# Substitutions in an antibody Fv against a T9SS type A sorting domain-containing protein

The target was a T9SS type A sorting domain-containing protein from Chitinophagaceae, possibly a single domain of it.

Target sequence: MINEVLVNPDPFTNAFTLEINCNQNLHAIVRLINAEDRIVKLFSWYLLKGANITSIEDISSTVGGKCRLDVINQDGTLLHTIDVTQSN

Starting Fv, numbered sequentially along each of VH and VL: VH: EVQLVESGGGVVQPGRSLRLSCAASGFTFSDNVMHWVRQAPGKGPEWVAVILLDNSDKHSADSVKGRFTISRDNSFNTLYLQMNSLGPEDTAVYYCARNIFPTTPDDDGGIRLFWGQGTLVTVSS VL: QSVLTQPPSVSGAPGQRVTISCTGSSSNIGAGWRVHWYQQLPGRAPKLLIFDNNKRASGVPDRFSGSKSGTSASLAITGLQTEDEAYYYCQSYGDTFERLVFGGGTKVTVL

The predicted pose of the binder on its target:
Amino acid sequence: MINEVLVNPDPFTNAFTLEINCNQNLHAIVRLINAEDRIVKLFSWYLLKGANITSIEDISSTVGGKCRLDVINQDGTLLHTIDVTQSN
Amino acid sequence: EVQLVESGGGVVQPGRSLRLSCAASGFTFSDNVMHWVRQAPGKGPEWVAVILLDNSDKHSADSVKGRFTISRDNSFNTLYLQMNSLGPEDTAVYYCARNIFPTTPDDDGGIRLFWGQGTLVTVSS
Amino acid sequence: QSVLTQPPSVSGAPGQRVTISCTGSSSNIGAGWRVHWYQQLPGRAPKLLIFDNNKRASGVPDRFSGSKSGTSASLAITGLQTEDEAYYYCQSYGDTFERLVFGGGTKVTVL
Repeated sequence: MINEVLVNPDPFTNAFTLEINCNQNLHAIVRLINAEDRIVKLFSWYLLKGANITSIEDISSTVGGKCRLDVINQDGTLLHTIDVTQSN
Repeated sequence: EVQLVESGGGVVQPGRSLRLSCAASGFTFSDNVMHWVRQAPGKGPEWVAVILLDNSDKHSADSVKGRFTISRDNSFNTLYLQMNSLGPEDTAVYYCARNIFPTTPDDDGGIRLFWGQGTLVTVSS
Repeated sequence: QSVLTQPPSVSGAPGQRVTISCTGSSSNIGAGWRVHWYQQLPGRAPKLLIFDNNKRASGVPDRFSGSKSGTSASLAITGLQTEDEAYYYCQSYGDTFERLVFGGGTKVTVL
């Protein structure tokens, strides 16, 4: 389903471009968990087959560190997860 | 133990306002999508409103749009529903609900709800 | 008006099997959203019975089962008992996780 998830820049400061490449159309839910284990972004995104690109902005954190980005299917299945790094 | 406790219900006359509260405990409230759902006597549940992680991301059902406002106070772990211009059609038990998401890849559970116990609102002249 | 359609009532004698249908559309159940079932006893809040189409909640007997196919879901109660007399509701999501959709409810009567 998900071929690739790319974050640019990585490390990021307070924003990044998210690219998701998928081999079929699907309803996705994107969840970003910061280094303090808090959910700081959560939104729906209808992905089309191929490349899908959006900006994630205003990402708050009191400390930098390892964050987790989850791609969840509409039925709640966790399709893909990656680590991304926030610089302070 | 996860708890959702609604309060603020009562009997009010048509055209009046009421504010419901939902006190949350046993989970990280600020990380959770929350809903209000109502159930009129003898009817099935009806979705009223949703609020995401803060007060900037929220939506309500067409039946209450412009009259009801969902909000949250993450420092006091409390969800609110401000209900204005109440009519008899708003008579129902009002529940707050937590939208539960899977947390790990080995959790094959889907997206689901945890409900409070409800508070009764009666609009009667 | 409920978005998901359920029969208003079903009935059976003790020990019999009853089924409750939950009919949705391509924008909810047919889009792949999972179906959950709640039991509601008189004067009580709805209690989770079946989640994720076919998984029983903790403490729910195995005579309760659920299934999903196409745009519809079904709850089955086998070995019907008098304490099963209640209202049963199906619930899913529509378009996104931000929108809940519900059935109108089915009263199960034990004869």

All structures were computed models of the complex, and all binding outcomes were predicted from them rather than measured.

## VH I to H at position 111

Predicted affinity fell, and the starting design remained the baseline. I111, in CDR-H3, had packed against G76 in a target loop, whereas the histidine candidate could not be placed reliably. Glycine leaves the backbone exposed for close packing, which a polar ring may have suited less well.

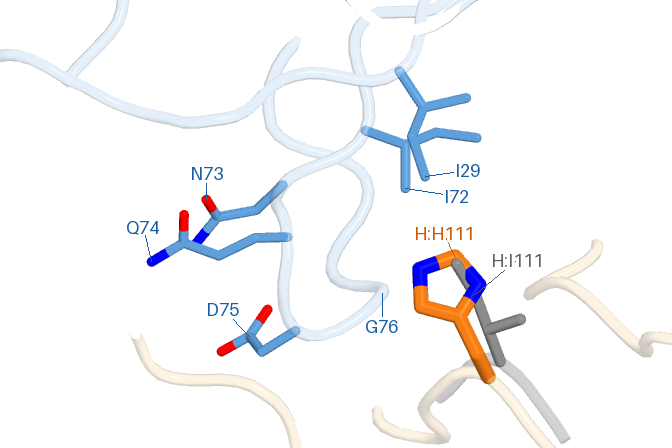
VH I to H at position 111 near target I29 and I72 to G76, with the old side chain gray, the new one orange and target residues blue. The close-ups each come from a single predicted structure, whose polar contacts are dashed; the description keeps to bonds found in a majority of the models.

## VH T to W at position 28

This CDR-H1 substitution was predicted to be helpful and entered the baseline. Threonine had only grazed target R38, but tryptophan packed against it. The broad indole ring probably offered more surface to the long arginine side chain, and aromatic faces also interact favorably with positive charge.

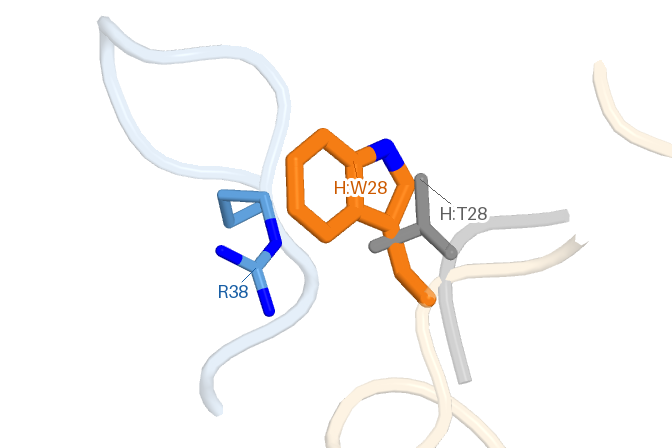
VH T to W at position 28 beside target R38.

## VH W to T at position 28, T to R at position 104 and I to V at position 111

The modelled interaction became much weaker, so the baseline was kept. Position 28 lost its packing on target R38, and R104 made no lasting contact where threonine had brushed target L78. The shorter V111 only skimmed target I29, D75 and G76. VL D95 also lost a backbone hydrogen bond to target H27. The losses were too dispersed to assign to one substitution.

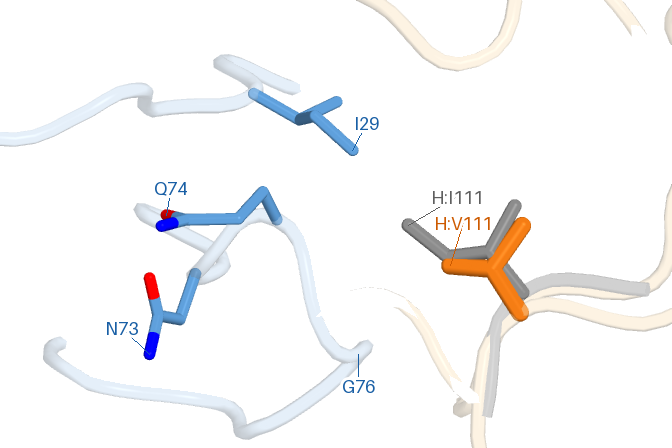
VH I to V at position 111 with target I29, N73, Q74 and G76.

## VH T to K at position 103 and G to N at position 109; VL T to N at position 96

Together, these substitutions were predicted to stabilize the complex, and all were carried forward. In CDR-H3, K103 kept the backbone hydrogen bond to target R68, and N109 lay as lightly against target G76 as glycine had. In CDR-L3, N96 retained the packing on target S44 and added a hydrogen bond to it. This pairing of amide and serine may have helped, but it was not tested alone.

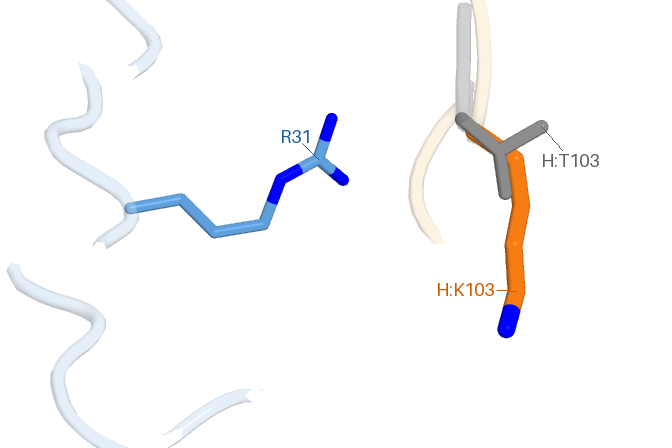
VH T to K at position 103 near target R31.

## VH D to K at position 31 and P to M at position 102; VL E to D at position 98

By the model, this candidate was far less likely to bind, and it was set aside. No dependable arrangement of the complex emerged. In the baseline, VH D31 packed on target R38 and I39, forming a salt bridge with the former and a hydrogen bond to the backbone of the latter. VH P102 packed on target G76 and made a backbone hydrogen bond to target R31, while VL E98 hydrogen-bonded to target S44. Lysine facing R38 may have been repelled, although the other substitutions could also have contributed.

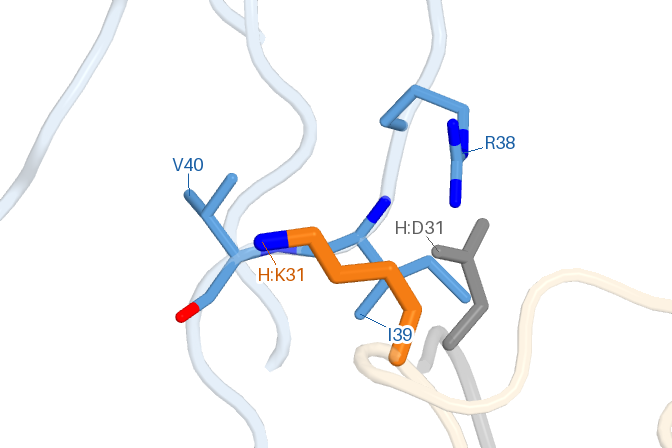
VH D to K at position 31, overlaid on the earlier design's pose, with target R38, I39 and V40.

## VL E to K at position 98

The charge reversal in CDR-L3 was predicted to be harmful and was not retained. Glutamate had hydrogen-bonded to target S44, which lysine scarcely reached. A carboxylate able to accept a hydrogen bond therefore seemed the better partner for this serine.

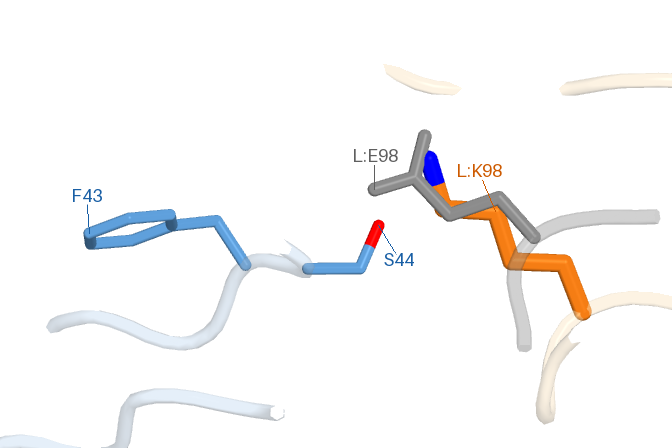
VL E to K at position 98 beside target F43 and S44.

## VH L to I at position 53

Predicted affinity dropped, and leucine stayed in CDR-H2. Both isomers packed along target I39, V40, K41 and L42, so the contacts did not explain the difference. Branching nearer the backbone may have made isoleucine a poorer fit.

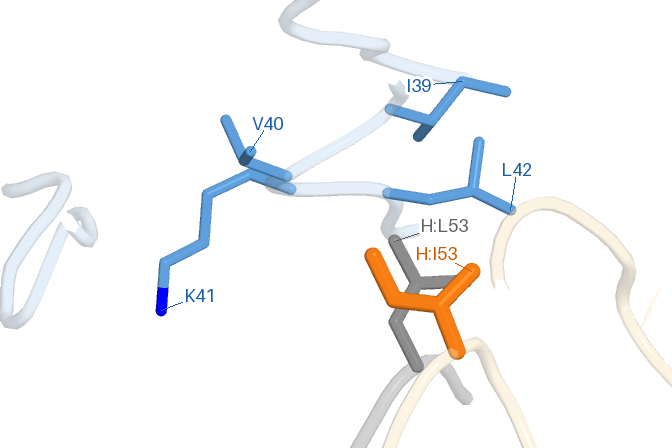
VH L to I at position 53 against target I39 to L42.

## VH W to T at position 28 and P to G at position 102; VL D to E at position 95

This combination was predicted to destabilize the complex, leaving the baseline unchanged. VH T28 still packed on target R38, although VH D31 no longer did. VH G102 and VL E95 preserved their backbone hydrogen bonds to target R31 and H27, respectively. Without the proline ring, however, position 102 stopped packing on target G76, and CDR-H3 may have become more flexible.

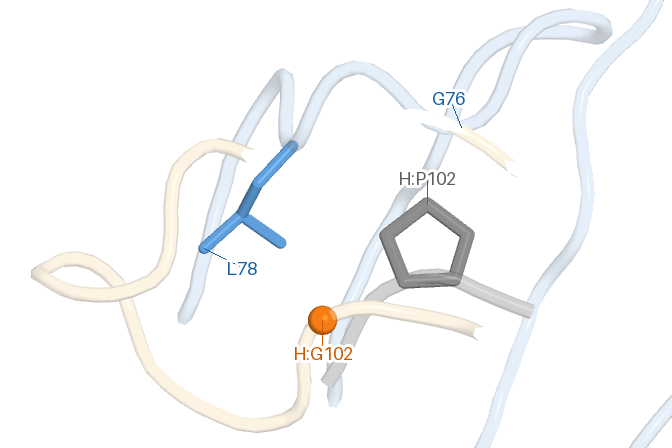
VH P to G at position 102 near target G76 and L78.

## VH W to V at position 28 and D to E at position 31; VL D to V at position 95

The modelled interaction weakened, and none of these substitutions was kept. VH V28 had no stable contact with the target. VH E31 packed on target R38 and I39 but formed neither the salt bridge nor the hydrogen bond, suggesting that side-chain length mattered as well as charge. Hydrogen bonds from VH S30 to target R38 and from the VH K103 backbone to target R68 also disappeared. VL V95 kept its backbone bond to target H27.

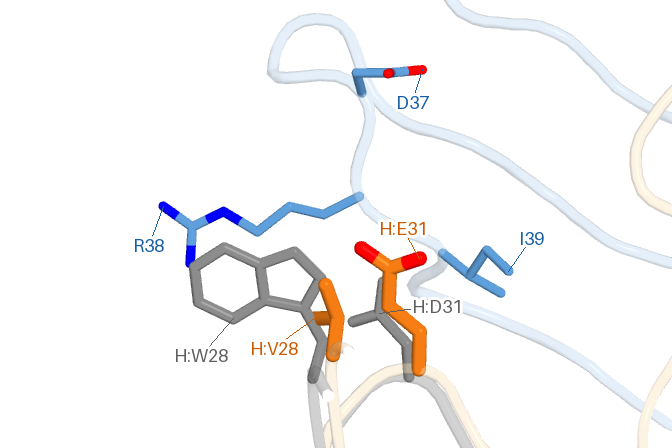
VH D to E at position 31 and W to V at position 28 with target D37, R38 and I39.

## VH S to P at position 30

This CDR-H1 substitution was predicted to be essentially harmless, but it offered no gain and serine was retained. Proline gave up the hydrogen bond to target R38, and neighboring VH D31 lost its packing and salt bridge with that arginine. The contacts did not account for this tolerance, which cautioned against treating the salt bridge as indispensable.

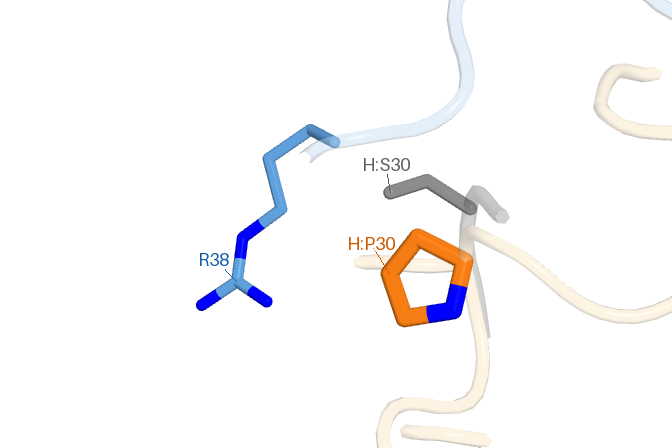
VH S to P at position 30 beside target R38.

## VH K to Y at position 103 and T to A at position 104; VL N to S at position 96

Predicted affinity rose, and this candidate became the baseline. VH Y103 kept the backbone hydrogen bond to target R68 and added another to target R31. It also packed on target I33 and R68 and hydrogen-bonded to target D37. VH A104 brushed target L78, where threonine had made no lasting contact, while VL S96 gave up the bond and close packing at target S44. Tyrosine, whose ring and hydroxyl suit a mixed nonpolar and charged patch, was the likeliest contributor, though its effect was not isolated.

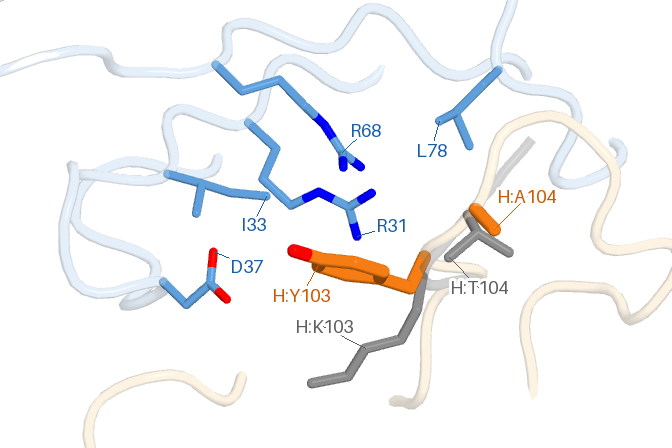
VH K to Y at position 103 and T to A at position 104 with target R31, I33, D37, R68 and L78.

## VH D to W at position 31 and G to L at position 110; VL D to N at position 95

These substitutions were predicted to be very harmful and were discarded. The model found no reliable placement for the Fv. Bulky residues had replaced both VH D31, with its polar bonds to target R38 and I39, and VH G110, which grazed target D75. Crowding was plausible at either site. Whether VL N95 could keep the backbone bond to target H27 remained unknown.

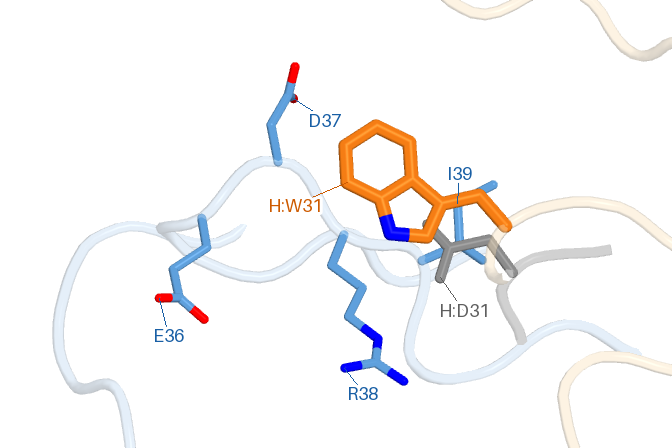
VH D to W at position 31 near target E36 to I39.

## VH D to S at position 31, F to L at position 101 and Y to E at position 103

Predicted affinity fell steeply, and the baseline stood. S31 kept its hydrogen bond and packing at target I39 but lost target R38. L101 packed on target I29 and L42, as phenylalanine had. Of the tyrosine's contacts, E103 retained only the backbone bond to target R68. The Fv also shifted, losing the salt bridge from VL R34 to target D75 and the packing of VL F97 on target F43.

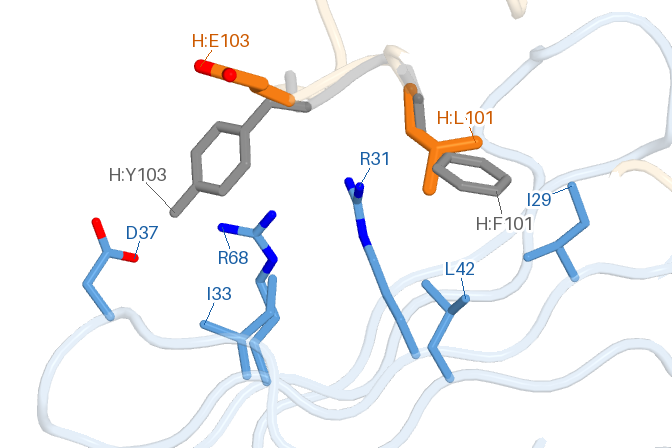
VH Y to E at position 103 and F to L at position 101 with target I29, R31, I33, D37, L42 and R68.

## VH D to T at position 31

This single substitution was predicted to destabilize the complex severely, so aspartate stayed. Threonine still packed on target R38 and I39 but lacked the salt bridge and the bond to the I39 backbone. Elsewhere, VH S30 lost its bond to target R38, VH Y103 its packing on target R68, and VL R34 its salt bridge with target D75. The short carboxylate thus appeared to help position the whole Fv.

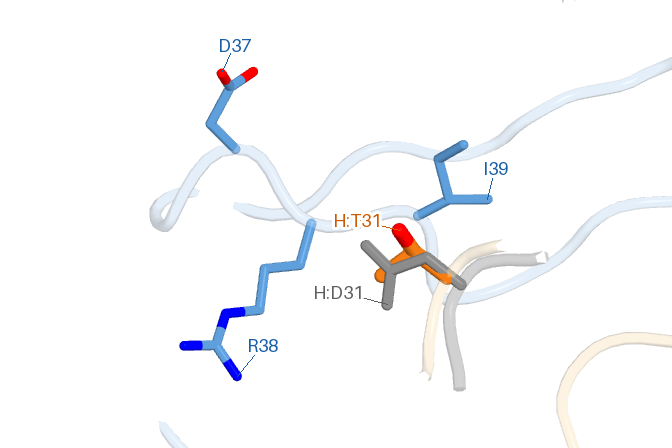
VH D to T at position 31 with target D37, R38 and I39.

## VH L to Y at position 52, G to D at position 110 and I to M at position 111

The candidate was much less likely to bind, by the model, and was not adopted. Y52 in CDR-H2 packed on target L42 and F43, where leucine had only grazed L42, and M111 reached target I29 as well as G76. D110, however, lost the light contact with target D75, perhaps through repulsion. VH P102 stopped packing on target G76, and VH Y103 exchanged its contacts with target I33 and D37 for packing on I39. The added packing apparently did not compensate for a disturbed CDR-H3.

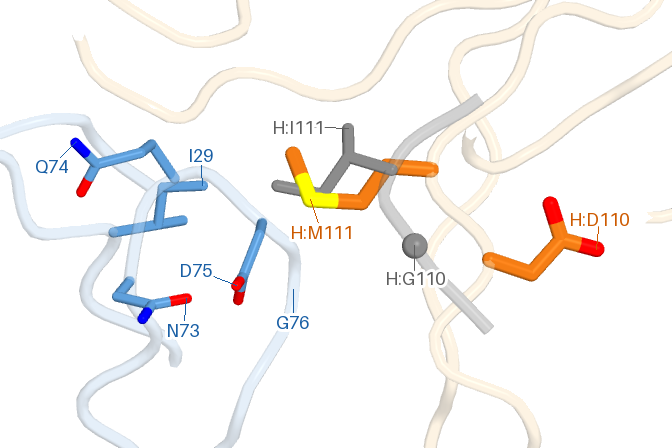
VH I to M at position 111 and G to D at position 110 with target I29 and N73 to G76.

## VH D to Y at position 31 and N to H at position 109; VL G to Y at position 32

A large fall in predicted affinity ruled out this combination, for which the model settled on no trustworthy arrangement. VH Y31 removed the carboxylate facing target R38. The other new rings replaced residues that had lightly touched a target loop, VH N109 at G76 and VL G32, in CDR-L1, at Q74 and D75. Any of these sites may have lacked room for a ring.

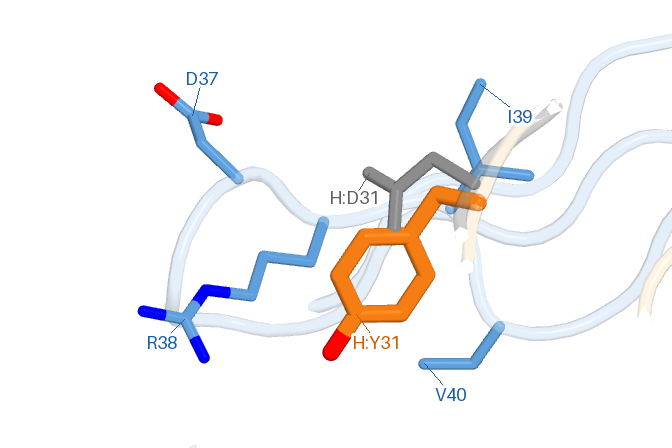
VH D to Y at position 31 near target D37 to V40.

## VL F to E at position 97

The modelled interaction became far weaker, and phenylalanine was retained. F97 in CDR-L3 had packed across target I29, L42, F43 and S44, whereas the glutamate candidate could not be positioned with confidence. A charged side chain was probably a poor match for this largely hydrophobic strand surface.

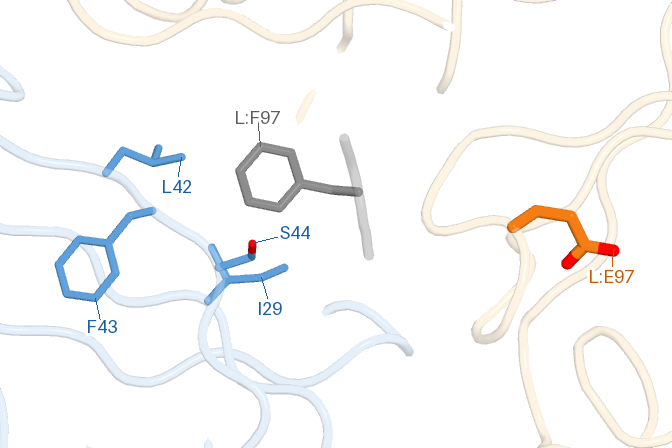
VL F to E at position 97, overlaid on the earlier design's pose, with target I29, L42, F43 and S44.

## VL G to T at position 32, D to Q at position 95 and F to Q at position 97

This set was predicted to be highly destabilizing and was not carried forward. No credible complex was obtained, leaving unknown the fate of the light contact from position 32 to target Q74 and D75 and the backbone bond from position 95 to target H27. Like glutamate, glutamine at position 97 replaced the aromatic ring with a polar group, a plausible but unisolated cause.

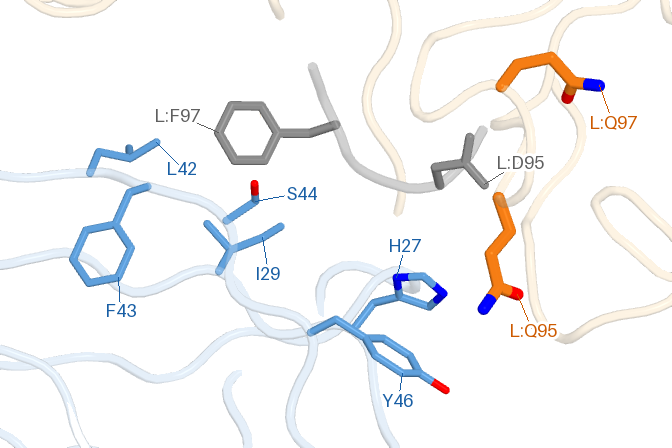
VL F to Q at position 97 and D to Q at position 95, overlaid on the earlier design's pose, with target H27, I29, L42, F43, S44 and Y46.

## The resulting design

The best design carried VH T to W at position 28, T to Y at position 103, T to A at position 104 and G to N at position 109, together with VL T to S at position 96. Its predicted affinity was far higher than that of the starting Fv, and its interface was modelled with moderate confidence.

Final sequence: VH: EVQLVESGGGVVQPGRSLRLSCAASGFWFSDNVMHWVRQAPGKGPEWVAVILLDNSDKHSADSVKGRFTISRDNSFNTLYLQMNSLGPEDTAVYYCARNIFPYAPDDDNGIRLFWGQGTLVTVSS VL: QSVLTQPPSVSGAPGQRVTISCTGSSSNIGAGWRVHWYQQLPGRAPKLLIFDNNKRASGVPDRFSGSKSGTSASLAITGLQTEDEAYYYCQSYGDSFERLVFGGGTKVTVL

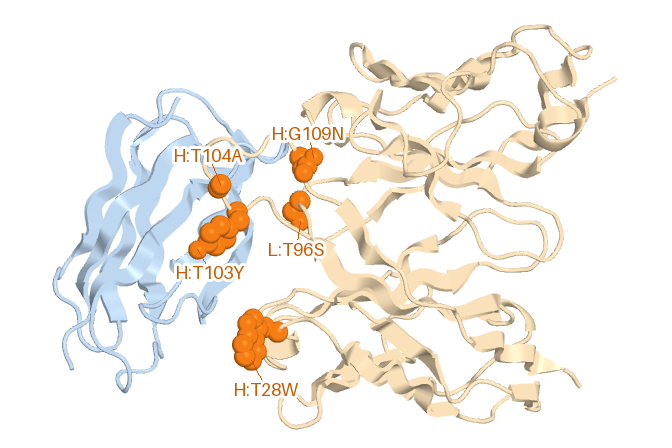
The whole final complex, with the target pale blue, the binder pale orange and side chains differing from the start as orange spheres.

## What the predictions favored against this target

At the target's R38 and I39 loop, the predictions favored a broad aromatic side chain at VH 28 and aspartate at VH 31, while VH 30 tolerated proline. On the hydrophobic strand surface around target I29 and L42, they favored leucine at VH 53 and phenylalanine at VL 97, alongside VH F101. Glutamate at VL 98 suited nearby target S44.

Tyrosine at VH 103 appeared to suit the patch formed by target R31, I33, D37 and R68, although that evidence came from combined substitutions. Around target Q74 to G76, the preferred design kept nonpolar packing from VH P102 and I111 and a salt bridge from VL R34.

The predictions argued most strongly against replacing VH D31 or making VL 97 polar. They also disfavored isoleucine at VH 53, histidine at VH 111 and lysine at VL 98. More tentatively, they favored keeping glycine at VH 110 and VL 32, where larger residues had appeared only in combinations predicted to bind much more weakly.